Tuning a nanobody against a DUF7344 domain protein

A helical histidine, with leucines and charged side chains close by, marks the site where this nanobody is modelled on its target, a DUF7344 domain-containing protein from Natrialbaceae. All structures and binding outcomes here are computed, not measured.

Target: MVERLRLEQVDTPEFLDGIHALLADSTRRNALRHLTTYSGPVTVYRLTTELAAAEYRIPTTDVQPEQRREIDLLLRHAHLPVLRDAGLLEWDRDRDLVSLTSLLDHLSVTIASPHNVLDISVSSRLELS

Starting nanobody: EVQLVESGGGLVQAGGFLRLSCELRGSVSDDDPVAWFRQAPGKEREFVAGMFSKTYYMEFVKGRFTISRDNAKSTVYLQMSSLKPEDTAIYFCARFVPDEDSDDYGDIEYWGRGTQVTVSS

Structure prediction before any mutation:
């Protein structure tokens, strides 16, 4: 669906369309938001637990297996593959660890409160060279 | 042991509709977690829609595809409408490990062989 995104193409309409498509899904937005709070790799288990805690509005320590199981299925089979293939994250399947690539470091993403409208702009870092 | 048999694919004009069927044979339950995936030429296999405790749809098919189950026939359907050329792919059904207590819960246990859908403009 979304081709791998490349930093040298950040000013193109295709790049921005790709980012918009990736961020159109609320689960993908929430997963990326949580991943930005970490300084390194995080387990898929921890990520699913955080997403479940947010969905059910409970502490992560209170999350039960049934509350996270379908989020886990959707992350593993629907969302993580899309984000990985687009280049936004790396997924070490053997260790079950996920980490963001530097691609998001070059983007500013704003969600306007009505209707969750996305506003994406390119960081000036590439402009400075 | 479980076998998944897809059918219902074919050639259709853009804007048309198809209904895919996934018959589950063997040791199956009415609550078995099943999903549809698709693989376009040159692309990786991708999730389309799933039937777990509730139904889930990827954004690119929302409002156009509907997943449903007929327990009397042990069959899961994917009703596809408003088809687009970019929906052209081999469609696979998959059954996930159903036992919540299994260490493998959430893994895909069985795949079907797939059914081709081709949407012409």
């Amino acid at each position: 669906m979304v081709e791998r995104l490349r930093l040298e193409q950040v000013d193109t309409p295709e790049f921005l369309d790709g980012i918009h498509a990736l961020l159109a899904d609320s689960t993908r937005r929430n997963a990326l938001r949580h991943l930005t709070t970490y300084s390194g790799p995080v387990t898929v288990y921890r990520l699913t637990t955080e997403l479940a805690a947010a969905e059910y509005r409970i502490p992560t320590t209170d999350v039960q297996p049934e509350q996270r199981r379908e989020i886990d299925l959707l992350l593993r089979h629907a969302h993580l593959p899309v984000l990985r293939d687009a280049g936004l994250l790396e997924w070490d399947r053997d260790r079950d660890l996920v980490s963001l690539t530097s691609l998001l470091d070059h983007l500013s993403v704003t969600i306007a409160s009505p209707h969750n409208v996305l506003d994406i702009s390119v960081s000036s870092r590439l402009e400075l060279s | 042991e479980v076998q998944l048999v897809e059918s219902g694919g074919g050639l259709v004009q853009a804007g048309g509709f198809l209904r895919l069927s996934c018959e589950l044979r063997g040791s199956v339950s009415d609550d078995d977690p099943v999903a549809w995936f698709r693989q376009a030429p040159g692309k990786e296999r991708e999730f389309v829609a799933g039937m777990f405790s509730k139904t889930y749809y990827m954004e690119f098919v929302k409002g156009r595809f509907t997943i449903s189950r007929d327990n009397a026939k042990s069959t899961v359907y994917l009703q596809m409408s408003s088809l687009k050329p970019e929906d052209t792919a081999i469609y696979f059904c998959a059954r996930f490990v159903p036992d919540e207590d299994s260490d493998d819960y959430g893994d895909i246990e069985y795949w079907g062989r797939g059914t081709q859908v081709t949407v012409s403009s």

Numbering is sequential along each chain, not by an antibody scheme. Initially, the binder's framework residues Phe37 and Phe47 and CDR3 residues Phe96 and Ile108 surround target His77, while CDR2 meets target Glu70, Leu73 and Leu74. Every mutation is in the binder and is made on the running best, at first the starting design.

Met58Gly+Phe96Met changes a CDR2 methionine resting on target Ala78 and the CDR3 ring against target Leu73 and His77. The variant ranks far lower, and no reliable complex emerges. Lost hydrophobic packing is a plausible cause, though either mutation could be responsible.

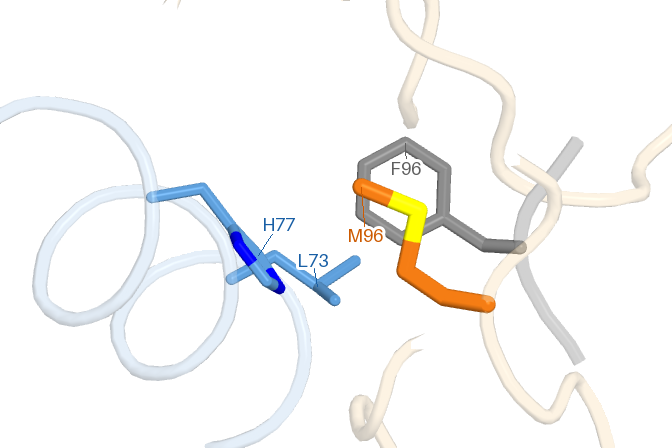
Phe96Met beside target Leu73 and His77, with the old side chain gray, the new one orange and target residues blue. Each close-up shows one of several predicted models, with close polar atoms joined by dashes; only those that persist from model to model count as bonds in the text.

Tyr56Thr+Phe96Val replaces that same ring and a CDR2 tyrosine that hydrogen-bonds to target Glu70 and lies against it and Leu74. This is a poorer predicted binder, with an uncertain placement. Short, branched side chains probably cannot reach as far as the aromatics.

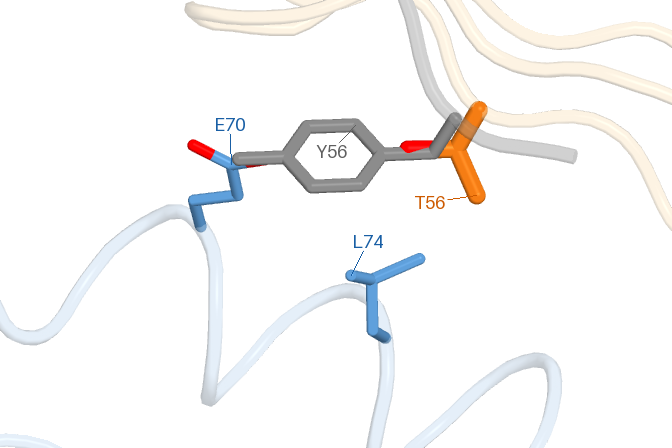
Tyr56Thr with target Glu70 and Leu74.

Ser53Gln+Tyr105Ser alters a CDR2 serine hydrogen-bonded to target Glu70 and a CDR3 tyrosine leaning on target Arg69. The pair is predicted to be neutral and is not kept. Both new residues only graze those partners, and binder Glu100 loses its salt bridge to Arg69. New packing between binder Phe52 and target Leu74 may compensate.

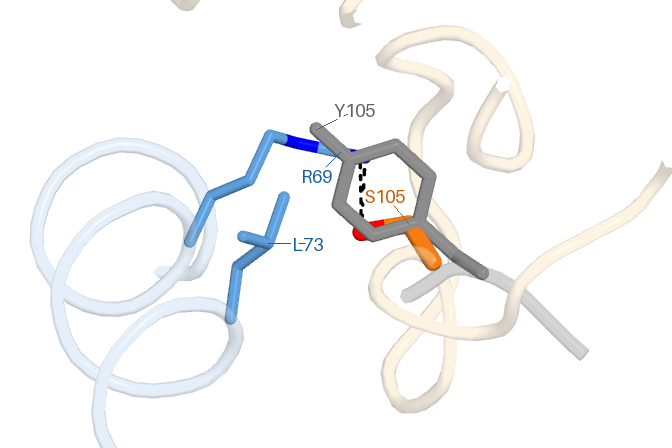
Tyr105Ser with target Arg69 and Leu73.

Phe52Glu+Tyr105Thr+Ile108Phe changes the CDR2 ring covering target Glu70 and Leu73, plus residues touching target Arg69 and His77, respectively. It is predicted to diminish binding greatly and cannot be placed with confidence. A carboxylate beside Glu70 could be repelled, but that mutation is not tested alone.

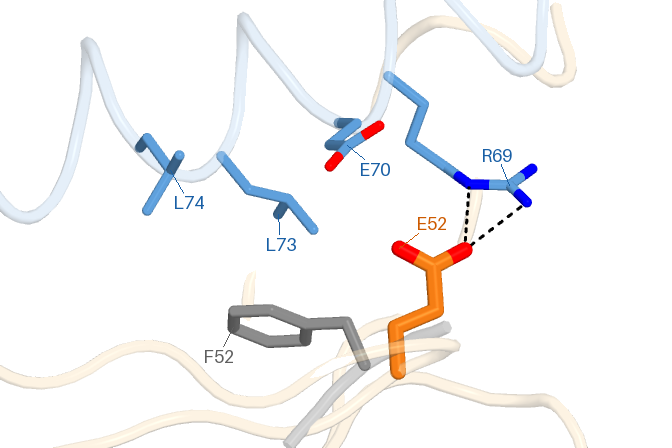
Phe52Glu with target Arg69, Glu70, Leu73 and Leu74.

Phe52Gln+Asp107Ser swaps the same ring for an uncharged amide and replaces a CDR3 aspartate that skims target His77. It ranks far lower, again without a dependable structure. Position 52 may need a hydrophobic side chain, although Asp107Ser could contribute.

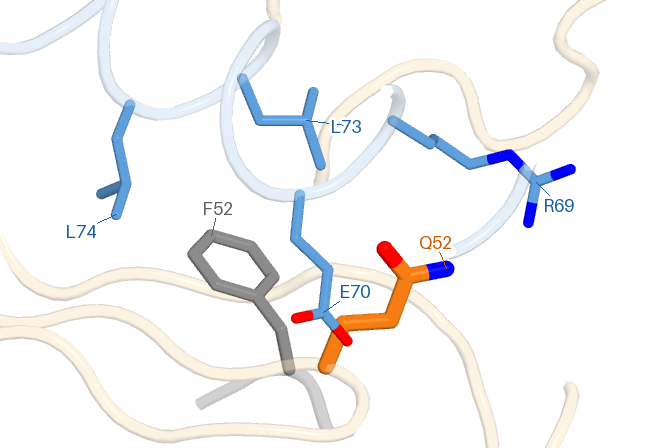
Phe52Gln with target Arg69, Glu70, Leu73 and Leu74.

Phe96Tyr adds a hydroxyl to the ring against target Leu73 and His77. It is a better predicted binder and becomes the running best. Tyr96 keeps that packing and gains a backbone hydrogen bond with target Arg69. The nanobody shifts, bringing its Pro33 onto target Arg69 and Leu73 and its Phe52 onto target Leu74. These gains apparently outweigh losing the binder's Glu100 salt bridge and its Gly106 hydrogen bond to His77.

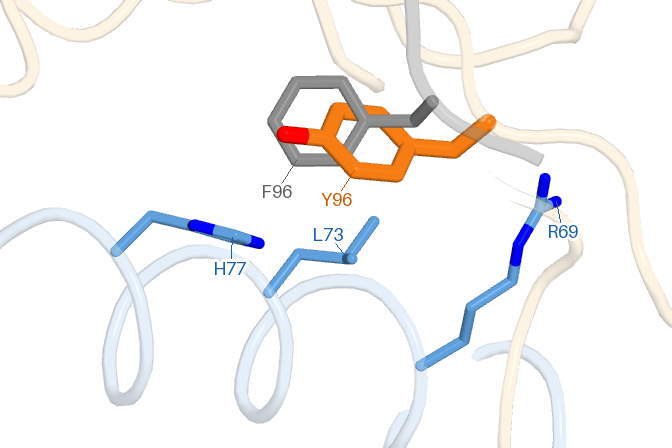
Phe96Tyr with target Arg69, Leu73 and His77.

Val97Ile+Pro98Ala changes CDR3 neighbours at target Arg69, which the valine brushes and the proline presses against. The pair is predicted to be strongly deleterious and yields no trustworthy complex. Proline restricts the backbone, so its removal may loosen the loop.

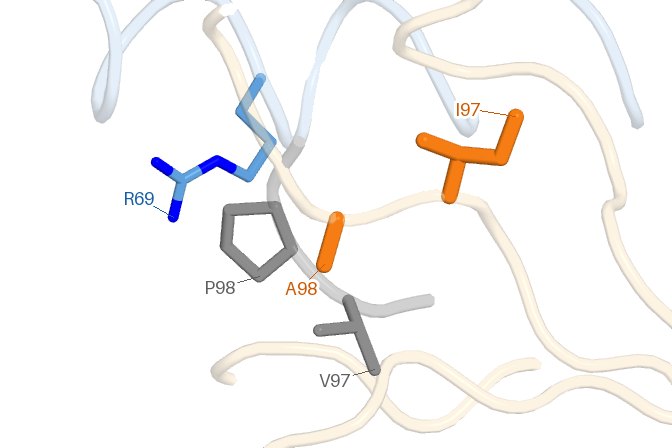
Val97Ile+Pro98Ala with target Arg69.

Val28Ile+Phe52Leu+Asp103Asn combines CDR1 and CDR3 positions that lack lasting target contacts with the ring now on target Glu70 and Leu74. The variant ranks lower. Leu52 covers both and target Leu73, but binder Tyr96 loses His77 and trades its Arg69 hydrogen bond for packing, while binder Pro33 leaves Leu73. Those losses may matter more than the leucine's own fit.

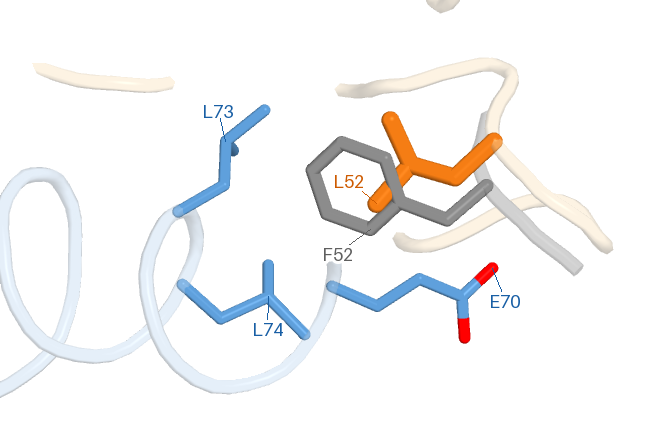
Phe52Leu with target Glu70, Leu73 and Leu74.

Pro98Ala alone removes the proline against target Arg69. It is a far poorer predicted binder, with no settled placement. This mutation is thus enough to account for the earlier pair's drop, probably through loss of the ring's packing or rigidity.

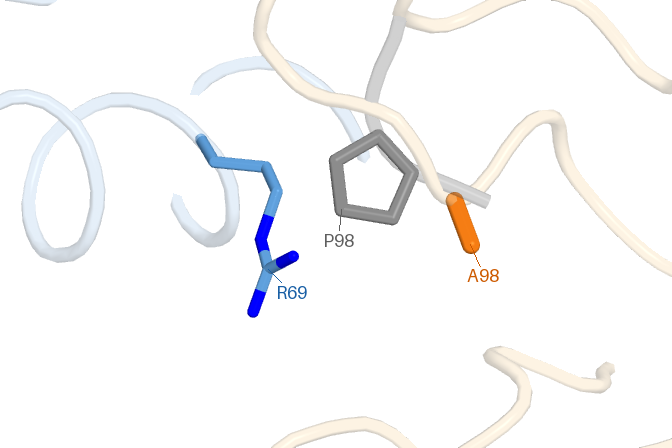
Pro98Ala with target Arg69.

Tyr105Gly removes a side chain that now rests on target Tyr45. The ranking hardly moves, and the running best stays. Glycine makes only glancing contact with target Pro65, Arg68 and Arg69, suggesting that the ring contributes little overall.

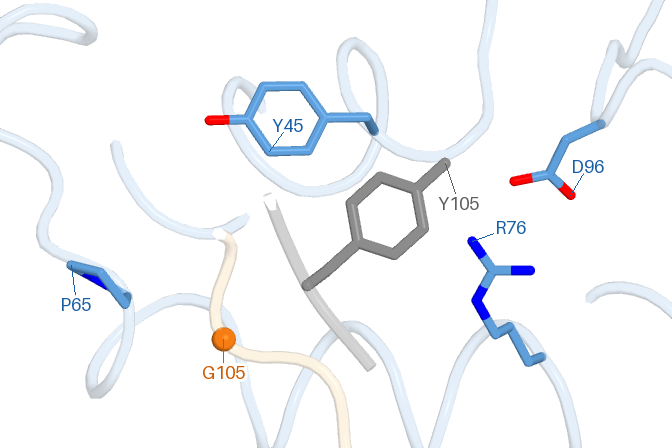
Tyr105Gly with target Tyr45, Pro65, Arg76 and Asp96.

Phe52Tyr puts a hydroxyl on the ring over target Glu70 and Leu74. It is predicted to be neutral and is set aside. Tyr52 retains both contacts, reaches target Leu73 and hydrogen-bonds to target His77. The bond may only repay the cost of taking the hydroxyl out of water.

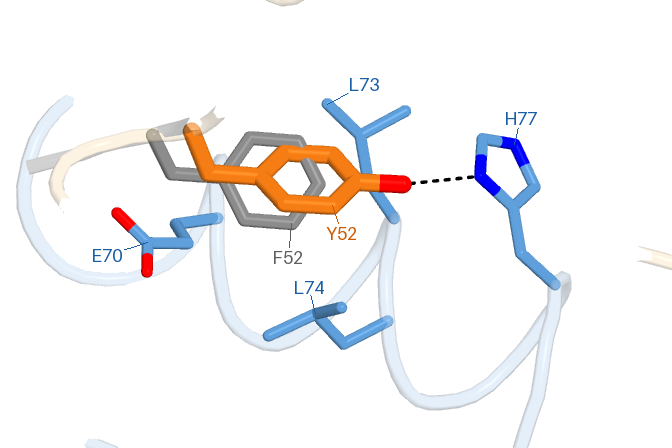
Phe52Tyr with target Glu70, Leu73, Leu74 and His77.

Glu59Phe+Tyr105Gly replaces a CDR2 glutamate that scarcely reaches target Arg28 and again removes the ring on target Tyr45. Predicted to boost binding, the pair is carried forward. Phe59 settles on target Val2 and Ala21, while Gly105 just brushes target Pro65. Binder Lys43 and Met58 also pick up target Met1 and Val82, respectively. Since Tyr105Gly alone is neutral, the likely source is Phe59 covering a hydrophobic patch ill suited to glutamate.

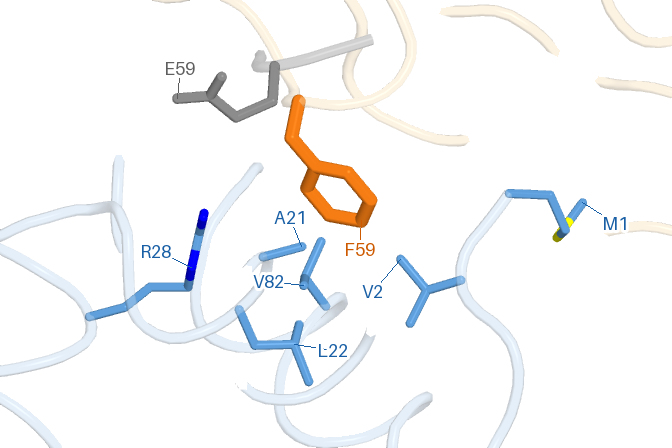
Glu59Phe with target Met1, Val2, Ala21, Leu22, Arg28 and Val82.

Phe52Met+Ser53His changes the ring now spanning target Glu70, Leu73 and Leu74 and the serine hydrogen-bonded to Glu70. The result is a poorer predicted binder. Met52 touches the same residues and His53 still bonds to Glu70, but the backbone hydrogen bond disappears. Ser53Gln gave that up in a neutral variant, so the contacts do not fully explain the drop.

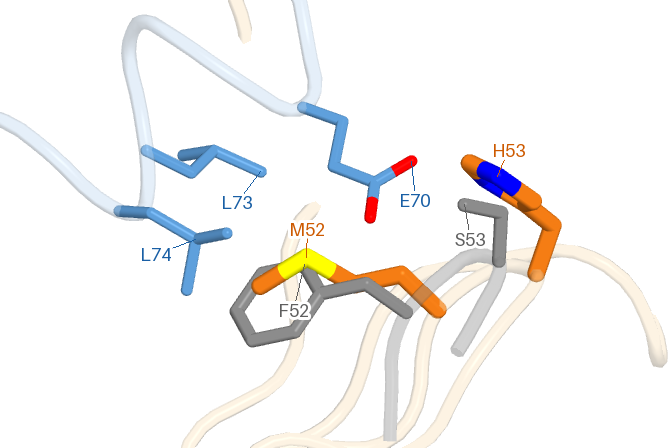
Phe52Met+Ser53His with target Glu70, Leu73 and Leu74.

Phe52Leu+Tyr96Phe+Asp107Tyr changes that CDR2 ring, reverts the tyrosine bonded to target Arg69, and replaces an aspartate that now salt-bridges Arg69 and touches target Leu73. It ranks higher and becomes the running best. Leu52 and Phe96 preserve the packing, and Tyr107 lies against Arg69 and Leu73. Binder Pro33 leaves Arg69, but binder Gly106 gains a backbone hydrogen bond to it, and binder Phe59 and Trp111 reach target Leu22 and His77, respectively. An aromatic face may suit this arginine, although no mutation can be credited separately.

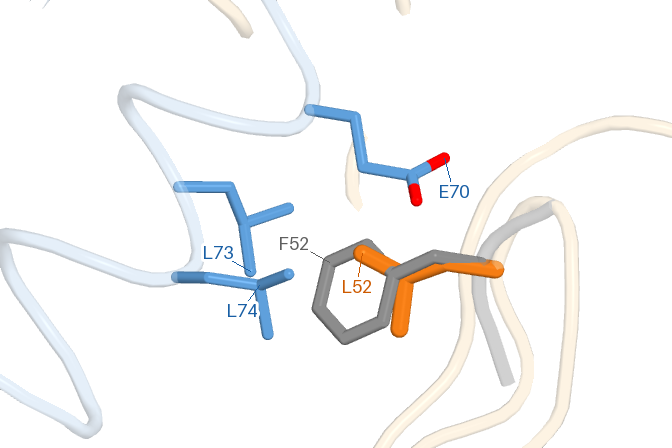
Phe52Leu with target Glu70, Leu73 and Leu74.

Leu52Phe+Pro98Arg+Gly105Tyr alters the leucine on target Glu70, Leu73 and Leu74, the proline on target Arg69, and a glycine now making a backbone hydrogen bond with Arg69. It is predicted to be strongly deleterious. Phe52 keeps the contacts and Arg98 makes a backbone bond with Arg69, but Tyr105 only skims the surface. Binder Asp104 lets go of target Tyr45 and Arg68, and binder Gly106 of Arg69, suggesting that the loop no longer fits.

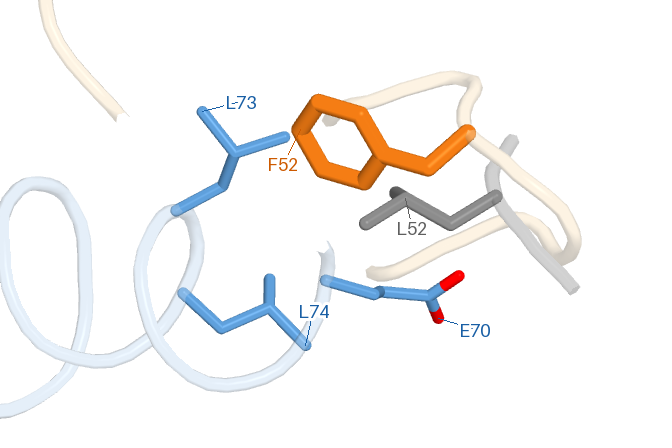
Leu52Phe with target Glu70, Leu73 and Leu74.

Phe96Thr+Pro98Glu+Glu109Phe replaces the ring on target Leu73 and His77, the proline on target Arg69, and a CDR3 glutamate hydrogen-bonded to His77. The variant ranks far lower. Glu98 forms a salt bridge with Arg69 and Phe109 covers Leu73 and His77, yet Thr96 holds only Leu73 and binder Trp111 loses His77. The new contacts seemingly cannot make up for those removed.

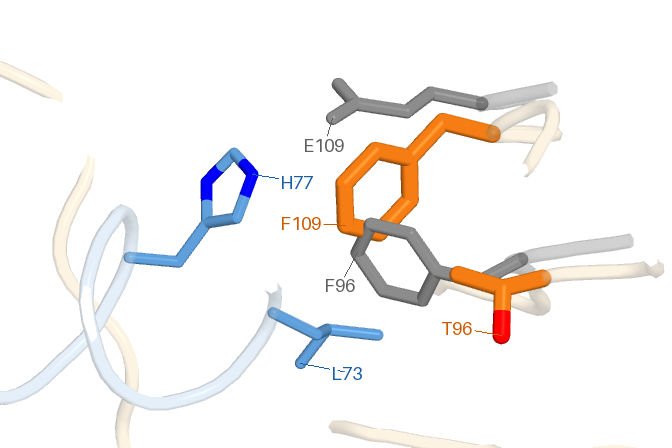
Phe96Thr+Glu109Phe with target Leu73 and His77.

Leu52Asn+Tyr56Leu+Gly105Arg changes the leucine over target Glu70, Leu73 and Leu74, the tyrosine bonded to Glu70, and the glycine bonded to target Arg69. It is predicted to diminish binding sharply. Asn52 hardly meets Glu70, Leu56 and Arg105 make no persistent contact, and binder Ser53 loses its bonds to Glu70. Loss of the CDR2 hold on this helix is a likely cause.

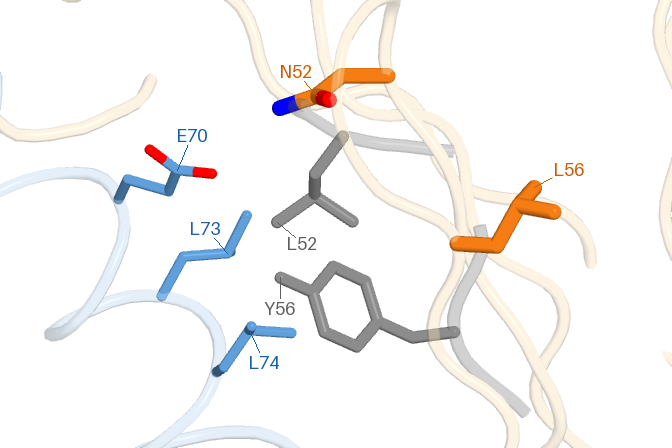
Leu52Asn+Tyr56Leu with target Glu70, Leu73 and Leu74.

The best design overall is Phe52Leu+Glu59Phe+Tyr105Gly+Asp107Tyr relative to the start, with position 96 back at phenylalanine. It is a far better predicted binder than the starting nanobody, and its interface is modelled with confidence.

Final sequence: EVQLVESGGGLVQAGGFLRLSCELRGSVSDDDPVAWFRQAPGKEREFVAGMLSKTYYMFFVKGRFTISRDNAKSTVYLQMSSLKPEDTAIYFCARFVPDEDSDDGGYIEYWGRGTQVTVSS

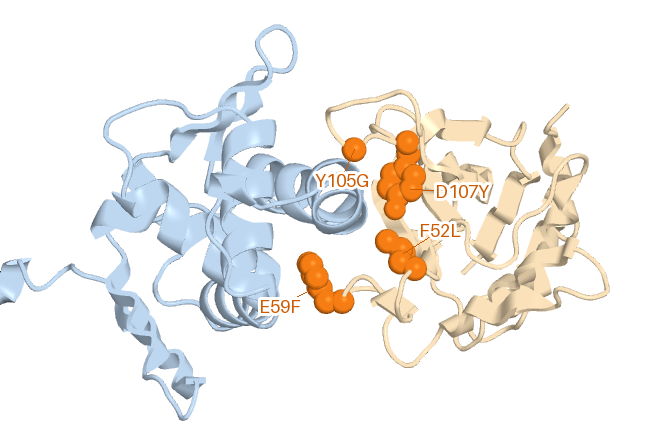
The whole final complex, with the target pale blue, the binder pale orange and side chains that differ from the start as orange spheres.

The predictions favor hydrophobic cover over target Leu73, Leu74 and His77: Phe or Tyr at binder position 96 and Leu, Phe or Tyr at 52, depending on the accompanying mutations, supported by framework Phe37 and Trp111. They also favor Phe at binder 59, extending the interface to target Val2, Ala21 and Leu22. Target Glu70 takes hydrogen bonds from binder Tyr56 and Ser53, though the serine appears replaceable in some settings. Around target Arg69, the favored CDR3 keeps Pro98, uses glycines at 105 and 106 for backbone hydrogen bonds, and lays Tyr107 alongside.

The clearest thing to avoid is replacing binder Pro98. On the weaker evidence of combined mutations, the predictions also disfavor acids or amides at 52, non-aromatic residues at 56 or 96, and glycine at 58. An added hydrogen bond or salt bridge does not guarantee a higher ranking here, especially when it comes at the expense of packing or loop shape.